Engineer: The target is a peroxidase-related enzyme, with the sequence: MSWIEIIGPERAEAELARTYQRVARGGAIDNVLLIHSQRPHTLDGHLALYRSVLHHPRNTLGRAFAEAIGVRVSRLNGCAYCVAHHLAGMDQALADPALAQRWQQALESGKFDTVFEARQRTALAYVDQLTRSPATIRQADIEALHDAGWSDGEILEINQVAAYFAYANRTVLGLGVALEGN

The starting minibinder is: SLEEKKEKIYDFFEKNMDVIEEKGGDLFDKWLKAQSKIKDLFYAGKSKEAIALFDKTAQEFKKYTKPV

Predicted starting complex, target first:
């Protein structure tokens, strides 16, 4: 299940039990959330960032494209756990199985041309570079996003979604978090 | 105006998010899904549909939330 001990819901007390009550969905808690059990305050930080980048009412990217960024980051980092979870979120947000499969194939291959719109493709190119080699990002890369019509707020959102998924990928991969049902 | 109405709707979600998140579980999931769909409808220019969905959502969550 993971390479460190998880304190399950049946053993949870005090702060951890309250946290588990907040995050359960259909009576279940995802393994990426359970892995924080030894230090529940780290789950609070994770959830705060997650909410800020994916669920805040002032975010403007739209849920499907934010999930697509997350899938792409997770694919590049080799995090099958995060790919599986966030493909599901993307599919739900798109609510169009044919489109979802086309996005999935493009995000897997990195061949965006026939699937994503021109503006989206510039965001995904930025996300690829940021994920692979963040130290290589230059002002000209931001100017390319501006030229494609992204505002500063939208650029920040793209950046923060990519950064969140890099964080989540490290949590999963670095602690051996297994996909649910294994 | 439409812009004022959108602002009040986003304020409602922002103001009440912590309270609903503390209730947690499936309730919070339902809340987030409604928020996301309302935003998508506004971005698609379907403002009347977005407002109708908001009115339904606000009524559904009335016992947990404060009006704006």
């Amino acid at each position: 299940m993971s390479w460190i001990e998880i304190i399950g819901p049946e053993r949870a007390e005090a702060e951890l039990a309250r946290t588990y009550q907040r995050v359960a969905r259909g009576g279940a808690i995802d393994n990426v959330l359970l892995i924080h059990s030894q230090r529940p305050h780290t789950l609070d930080g994770h959830l705060a960032l997650y909410r800020s980048v994916l669920h805040h009412p002032r975010n403007t990217l739209g849920r499907a494209f934010a999930e697509a960024i997350g899938v792409r980051v997770s694919r590049l980092n080799g995090c099958a756990y995060c790919v599986a979870h966030h493909l599901a979120g993307m599919d739900q947000a798109l609510a169009d199985p044919a489109l979802a499969q086309r996005w999935q194939q493009a995000l897997e291959s990195g061949k965006f041309d026939t699937v994503f719109e021109a503006r989206q493709r510039t965001a995904l190119a930025y996300v690829d570079q940021l994920t692979r080699s963040p130290a290589t990002i230059r002002q000209a890369d931001i100017e390319a996003l501006h030229d494609a019509g992204w505002s500063d707020g939208e650029i920040l959102e793209i950046n923060q979604v990519a950064a969140y998924f890099a964080y989540a990928n490290r949590t999963v991969l670095g602690l051996g978090v297994a996909l649910e049902g294994n | 105006s439409l812009e004022e109405k959108k602002e009040k709707i986003y304020d409602f979600f922002e103001k009440n998010m912590d309270v609903i998140e503390e209730k947690g579980g499936d309730l919070f999931d339902k809340w987030l899904k409604a928020q996301s769909k309302i935003k998508d409808l506004f971005y698609a220019g379907k403002s009347k549909e977005a407002i109708a969905l908001f009115d339904k959502t606000a009524q559904e969550f009335k016992k947990y939330t404060k009006p704006v």

Every structure and binding outcome here comes from computation, not from experiment.

What does Met17→His do in the binder's first helix?

Analyst: It is predicted to be damaging, so the starting design remains the parent, the best design so far and the base for the next swap. Methionine rests against the target's Arg51 and His55, whereas the histidine mutant has no reliably predicted pose. A shorter, more polar side chain may suit that surface less well.

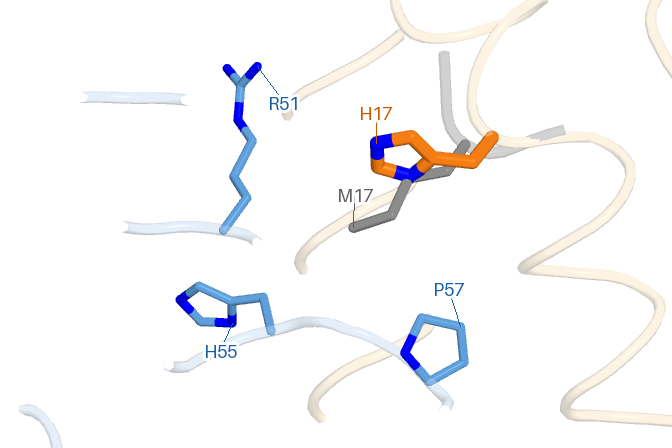
Met17→His is shown with the old side chain in gray, the new one in orange, and the target's Arg51, His55 and Pro57 in blue. These views use one predicted model apiece and draw its polar contacts as dashes; the text counts only contacts that most of the models share.

Engineer: What about Gly25→Ala in the second helix?

Analyst: This swap is predicted to be advantageous, and the mutant becomes the parent. Both residues form a backbone-to-backbone hydrogen bond with the target's Arg22. Alanine gives up glycine's backbone hydrogen bond to target Arg25 but packs against that residue and neighbouring Val23. The binder's Met17 also gains contact with target His56, and its Asp26 with target Arg25. The added methyl group probably makes for a closer fit.

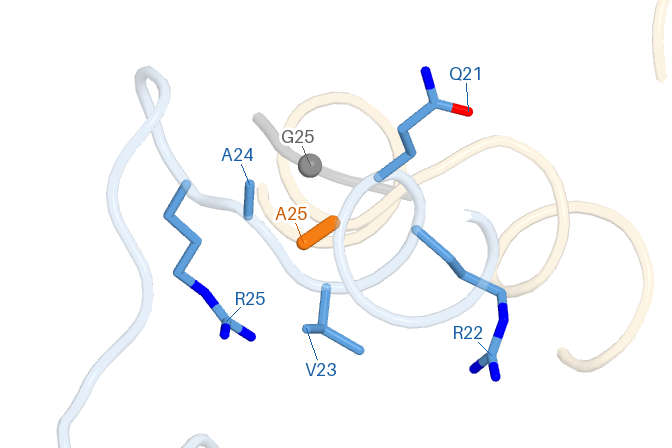
Gly25→Ala is shown beside the target stretch from Gln21 to Arg25.

Engineer: And next door on the binder, Asp26→Gly?

Analyst: That is predicted to be damaging, so aspartate stays. It lies against the target's Arg25 and hydrogen-bonds to the backbone of target Gly26, while glycine only grazes target Ala24. Removing the side chain seems to loosen the hold on this target loop.

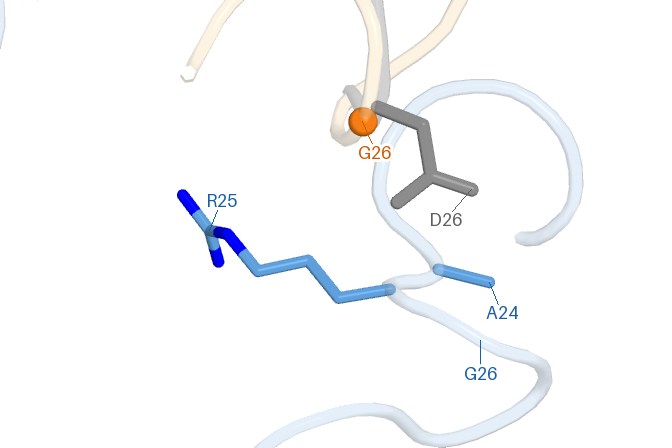
Asp26→Gly is shown with the target's Ala24, Arg25 and Gly26.

Engineer: How does Met17→Phe fare?

Analyst: Phenylalanine is predicted to be advantageous and is carried forward. It keeps methionine's packing against the target's Arg51, His55 and His56 and extends it to Pro57. Elsewhere, binder Glu21 gains a salt bridge to target Arg22, while binder Lys39 loses its hydrogen bond to the backbone of target His56. Given the histidine result, the benefit probably comes from a broad nonpolar surface, since a ring alone is not enough.

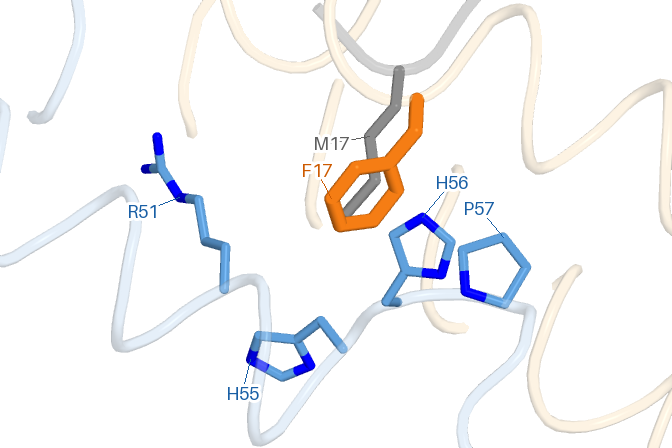
Met17→Phe is shown among the target's Arg51, His55, His56 and Pro57.

Engineer: What happens with Gly24→Leu, in the loop between those binder helices?

Analyst: It is predicted to be severely damaging, and the parent stands. Glycine only brushes the target's Arg22, and the leucine mutant cannot be placed with confidence, so contacts offer little explanation. The turn may need a backbone shape that glycine adopts more easily.

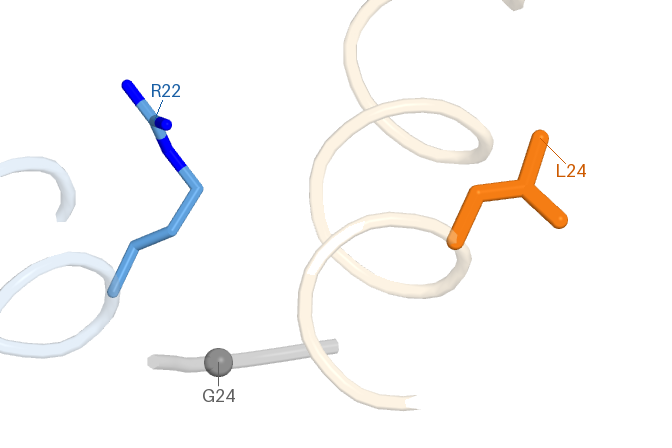
Gly24→Leu is laid onto the parent's pose near the target's Arg22.

Engineer: And Phe13→Val in the first helix?

Analyst: This mutant is predicted to be strongly damaging and is dropped. Valine still touches the target's Pro57, as phenylalanine does, but binder Gln35 loses both its packing on that proline and its hydrogen bond to the backbone of target His55. A short side chain that branches beside the backbone may change how the helices sit on the target.

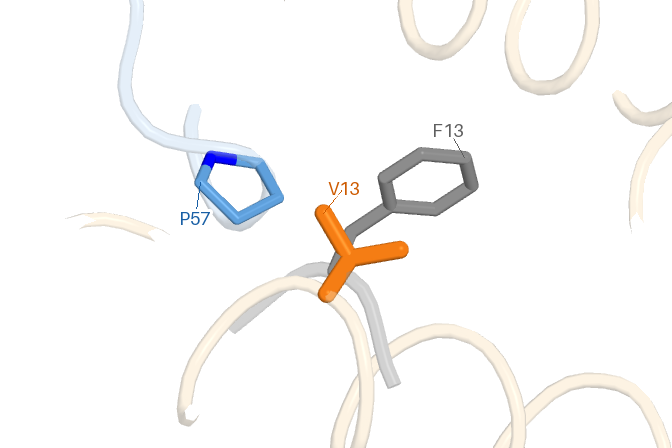
Phe13→Val is shown next to the target's Pro57.

Engineer: What does Asp11→Ser do on the same helix?

Analyst: Serine is predicted to be tolerated, with no real change, so the parent keeps aspartate. The salt bridge to the target's Arg58 becomes a hydrogen bond. A neutral polar partner appears sufficient here, perhaps because the binder's Glu7 and Glu14 also pair with that arginine.

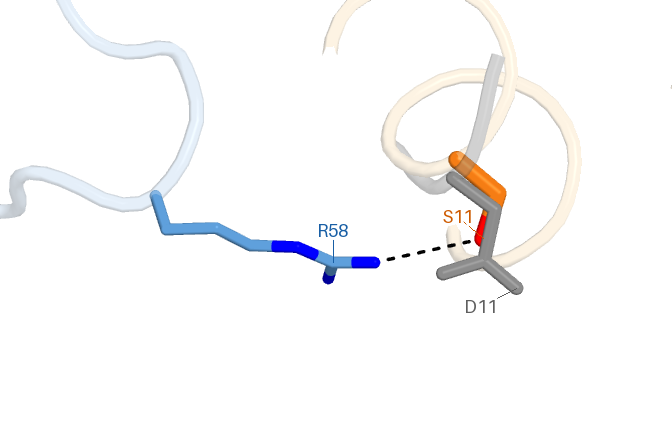
Asp11→Ser is shown with the target's Arg58.

Engineer: How about Asp29→Tyr in the second helix?

Analyst: The swap is predicted to be damaging and is not kept. Aspartate both packs against the target's Arg25 and forms a salt bridge with it. Tyrosine preserves only the packing, which suggests that the negative charge matters at this position.

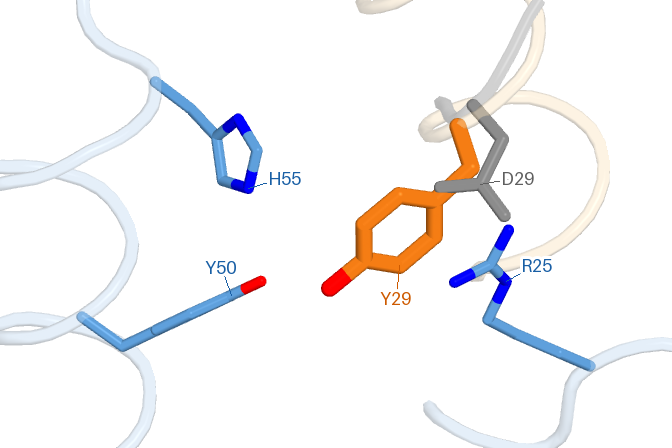
Asp29→Tyr is shown near the target's Arg25, Tyr50 and His55.

Engineer: What comes of Phe13→Leu?

Analyst: Leucine is predicted to be highly advantageous, and this mutant is the new parent. Old and new side chains both sit against the target's Pro57, so the contacts do not account for the gain. Leucine may fit more comfortably than the bulky ring, while reaching farther and suiting a helix better than valine.

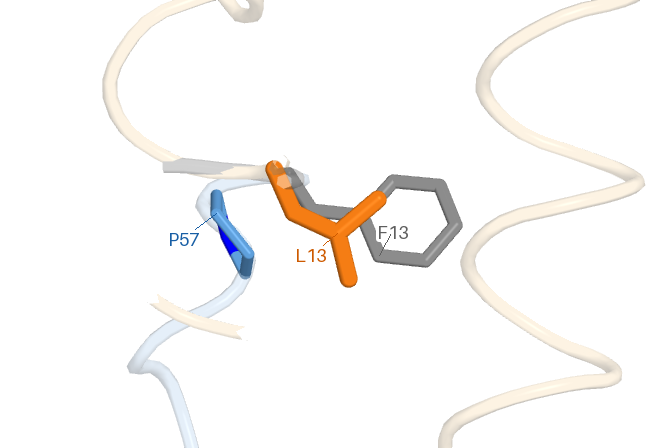
Phe13→Leu is shown beside the target's Pro57.

Engineer: And Asp55→Lys in the binder's third helix?

Analyst: Reversing that charge is predicted to be neutral, and the parent is unchanged. Neither side chain makes lasting contact with the target, which probably explains the indifference.

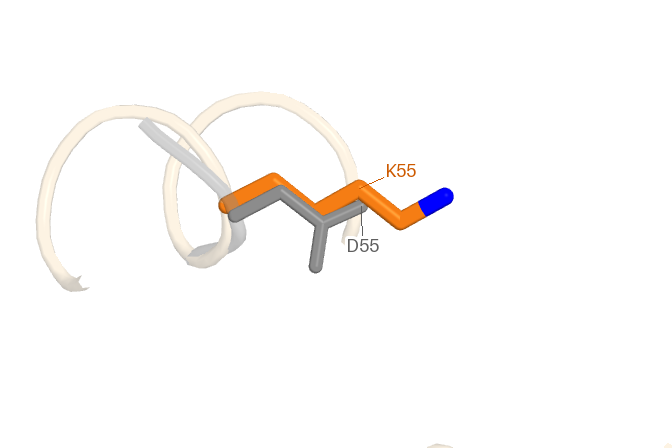
Asp55→Lys is shown with no target residue close enough to draw.

Engineer: What about Leu32→Ile in the second helix?

Analyst: It is predicted to be tolerated without improving matters, so leucine stays. Both isomers lean on the target's His55, and this contact apparently accepts either branching pattern.

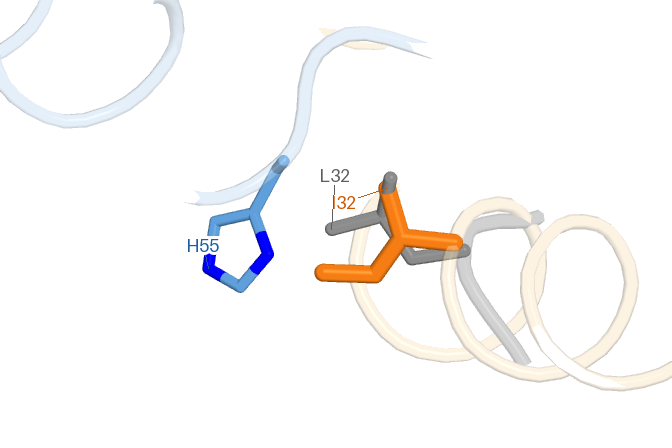
Leu32→Ile is shown with the target's His55.

Engineer: How does Phe12→Tyr do in the first helix?

Analyst: This swap is predicted to be neutral and is not carried forward. Neither ring engages the target steadily, so the added hydroxyl seems to have no partner there.

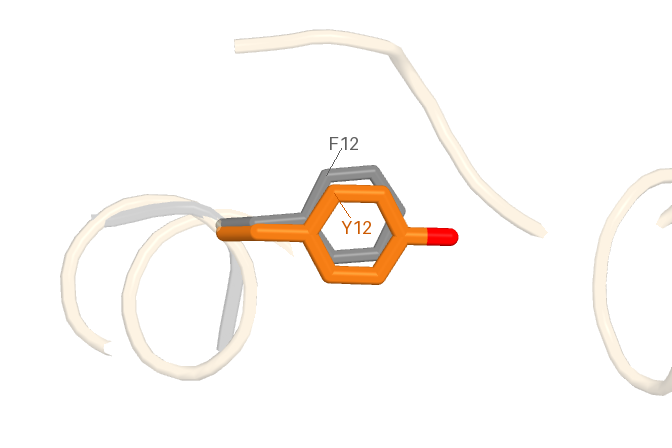
Phe12→Tyr is shown without any target residue in drawing range.

Engineer: And Glu7→Tyr, earlier in that helix?

Analyst: Tyrosine is predicted to be damaging here, so glutamate is retained. The salt bridge to the target's Arg58 disappears, and the ring finds no stable contact in its place. The binder's Tyr10 also stops packing against that arginine. Glutamate may help hold the flexible arginine where other binder residues can reach it.

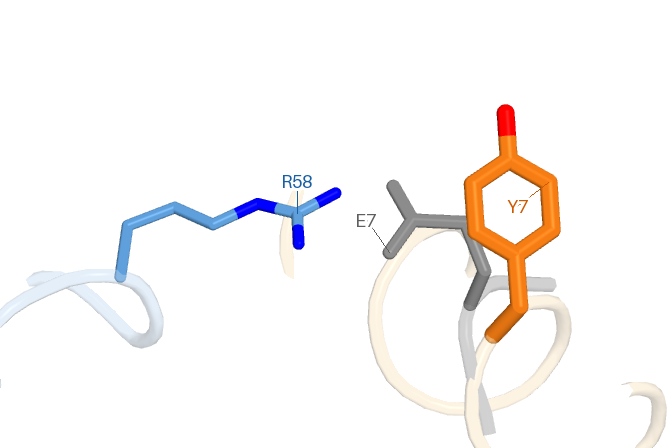
Glu7→Tyr is shown near the target's Arg58.

Engineer: What does Lys39→Asp do in the second helix?

Analyst: It is predicted to be severely damaging, and lysine stays. In the parent, lysine lies along the target's Pro57 and hydrogen-bonds to the backbone of target Pro57 and Asn59. The mutant's pose is too uncertain to read, but aspartate is shorter and cannot donate hydrogen bonds to backbone carbonyls, a plausible reason for the loss.

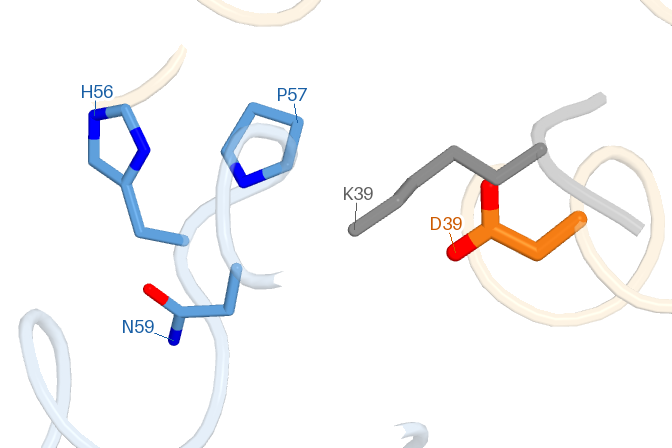
Lys39→Asp is shown with the target's His56, Pro57 and Asn59.

Engineer: How about Asp26→Phe?

Analyst: That mutant is predicted to be strongly damaging and is set aside. Aspartate's packing on the target's Arg25 and its hydrogen bond to the backbone of target Gly26 are lost, with no steady contact to replace them. Binder Asp29 also loses its packing on target Arg25. Together with the glycine result, this suggests the position needs a compact hydrogen-bond acceptor.

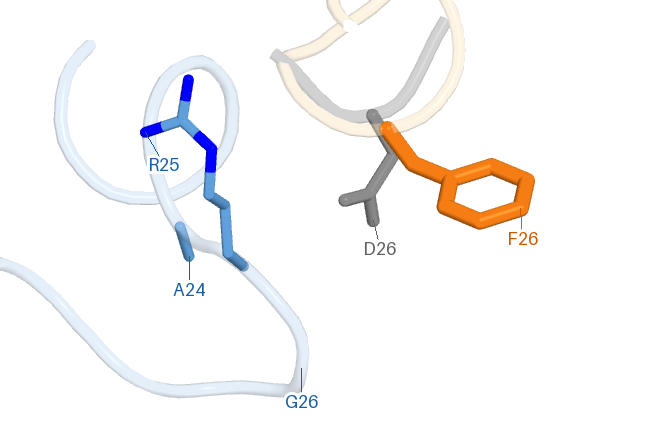
Asp26→Phe is shown beside the target's Ala24, Arg25 and Gly26.

Engineer: Which design comes out best overall?

Analyst: The one carrying Phe13→Leu/Met17→Phe/Gly25→Ala, which is predicted to be far better than the start. Its sequence is: SLEEKKEKIYDFLEKNFDVIEEKGADLFDKWLKAQSKIKDLFYAGKSKEAIALFDKTAQEFKKYTKPV

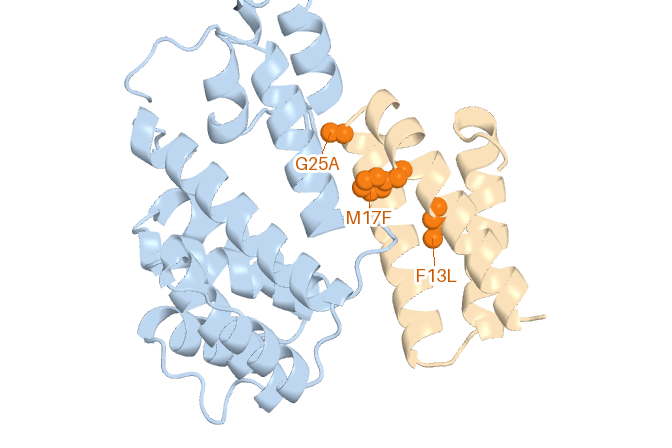
The whole final complex is shown with the target in pale blue, the binder in pale orange, and the side chains of Phe13→Leu/Met17→Phe/Gly25→Ala as orange spheres.

Engineer: So what does this target want from a binder?

Analyst: The predictions favor nonpolar packing around the target's His55 and Pro57, supplied by the binder's first two helices. That means leucine at binder position 13, phenylalanine at 17, and leucine or isoleucine at 32. Alanine at binder position 25 adds a close fit against target Val23 and Arg25.

They also favor acidic side chains facing the target's arginines. Binder Glu7 pairs with target Arg58 and binder Asp29 with target Arg25, while binder position 11 accepts serine as well. The binder's Glu14, Asp18 and Glu21 form further modelled salt bridges, though no swap tests them. The backbone of the target's loops is met by hydrogen bonds from the binder's Asp26, Gln35 and Lys39.

On the binder, the predictions argue against histidine at 17, valine at 13, leucine in place of the loop's Gly24, tyrosine for the acids at 7 or 29, glycine or phenylalanine at 26, and aspartate at 39.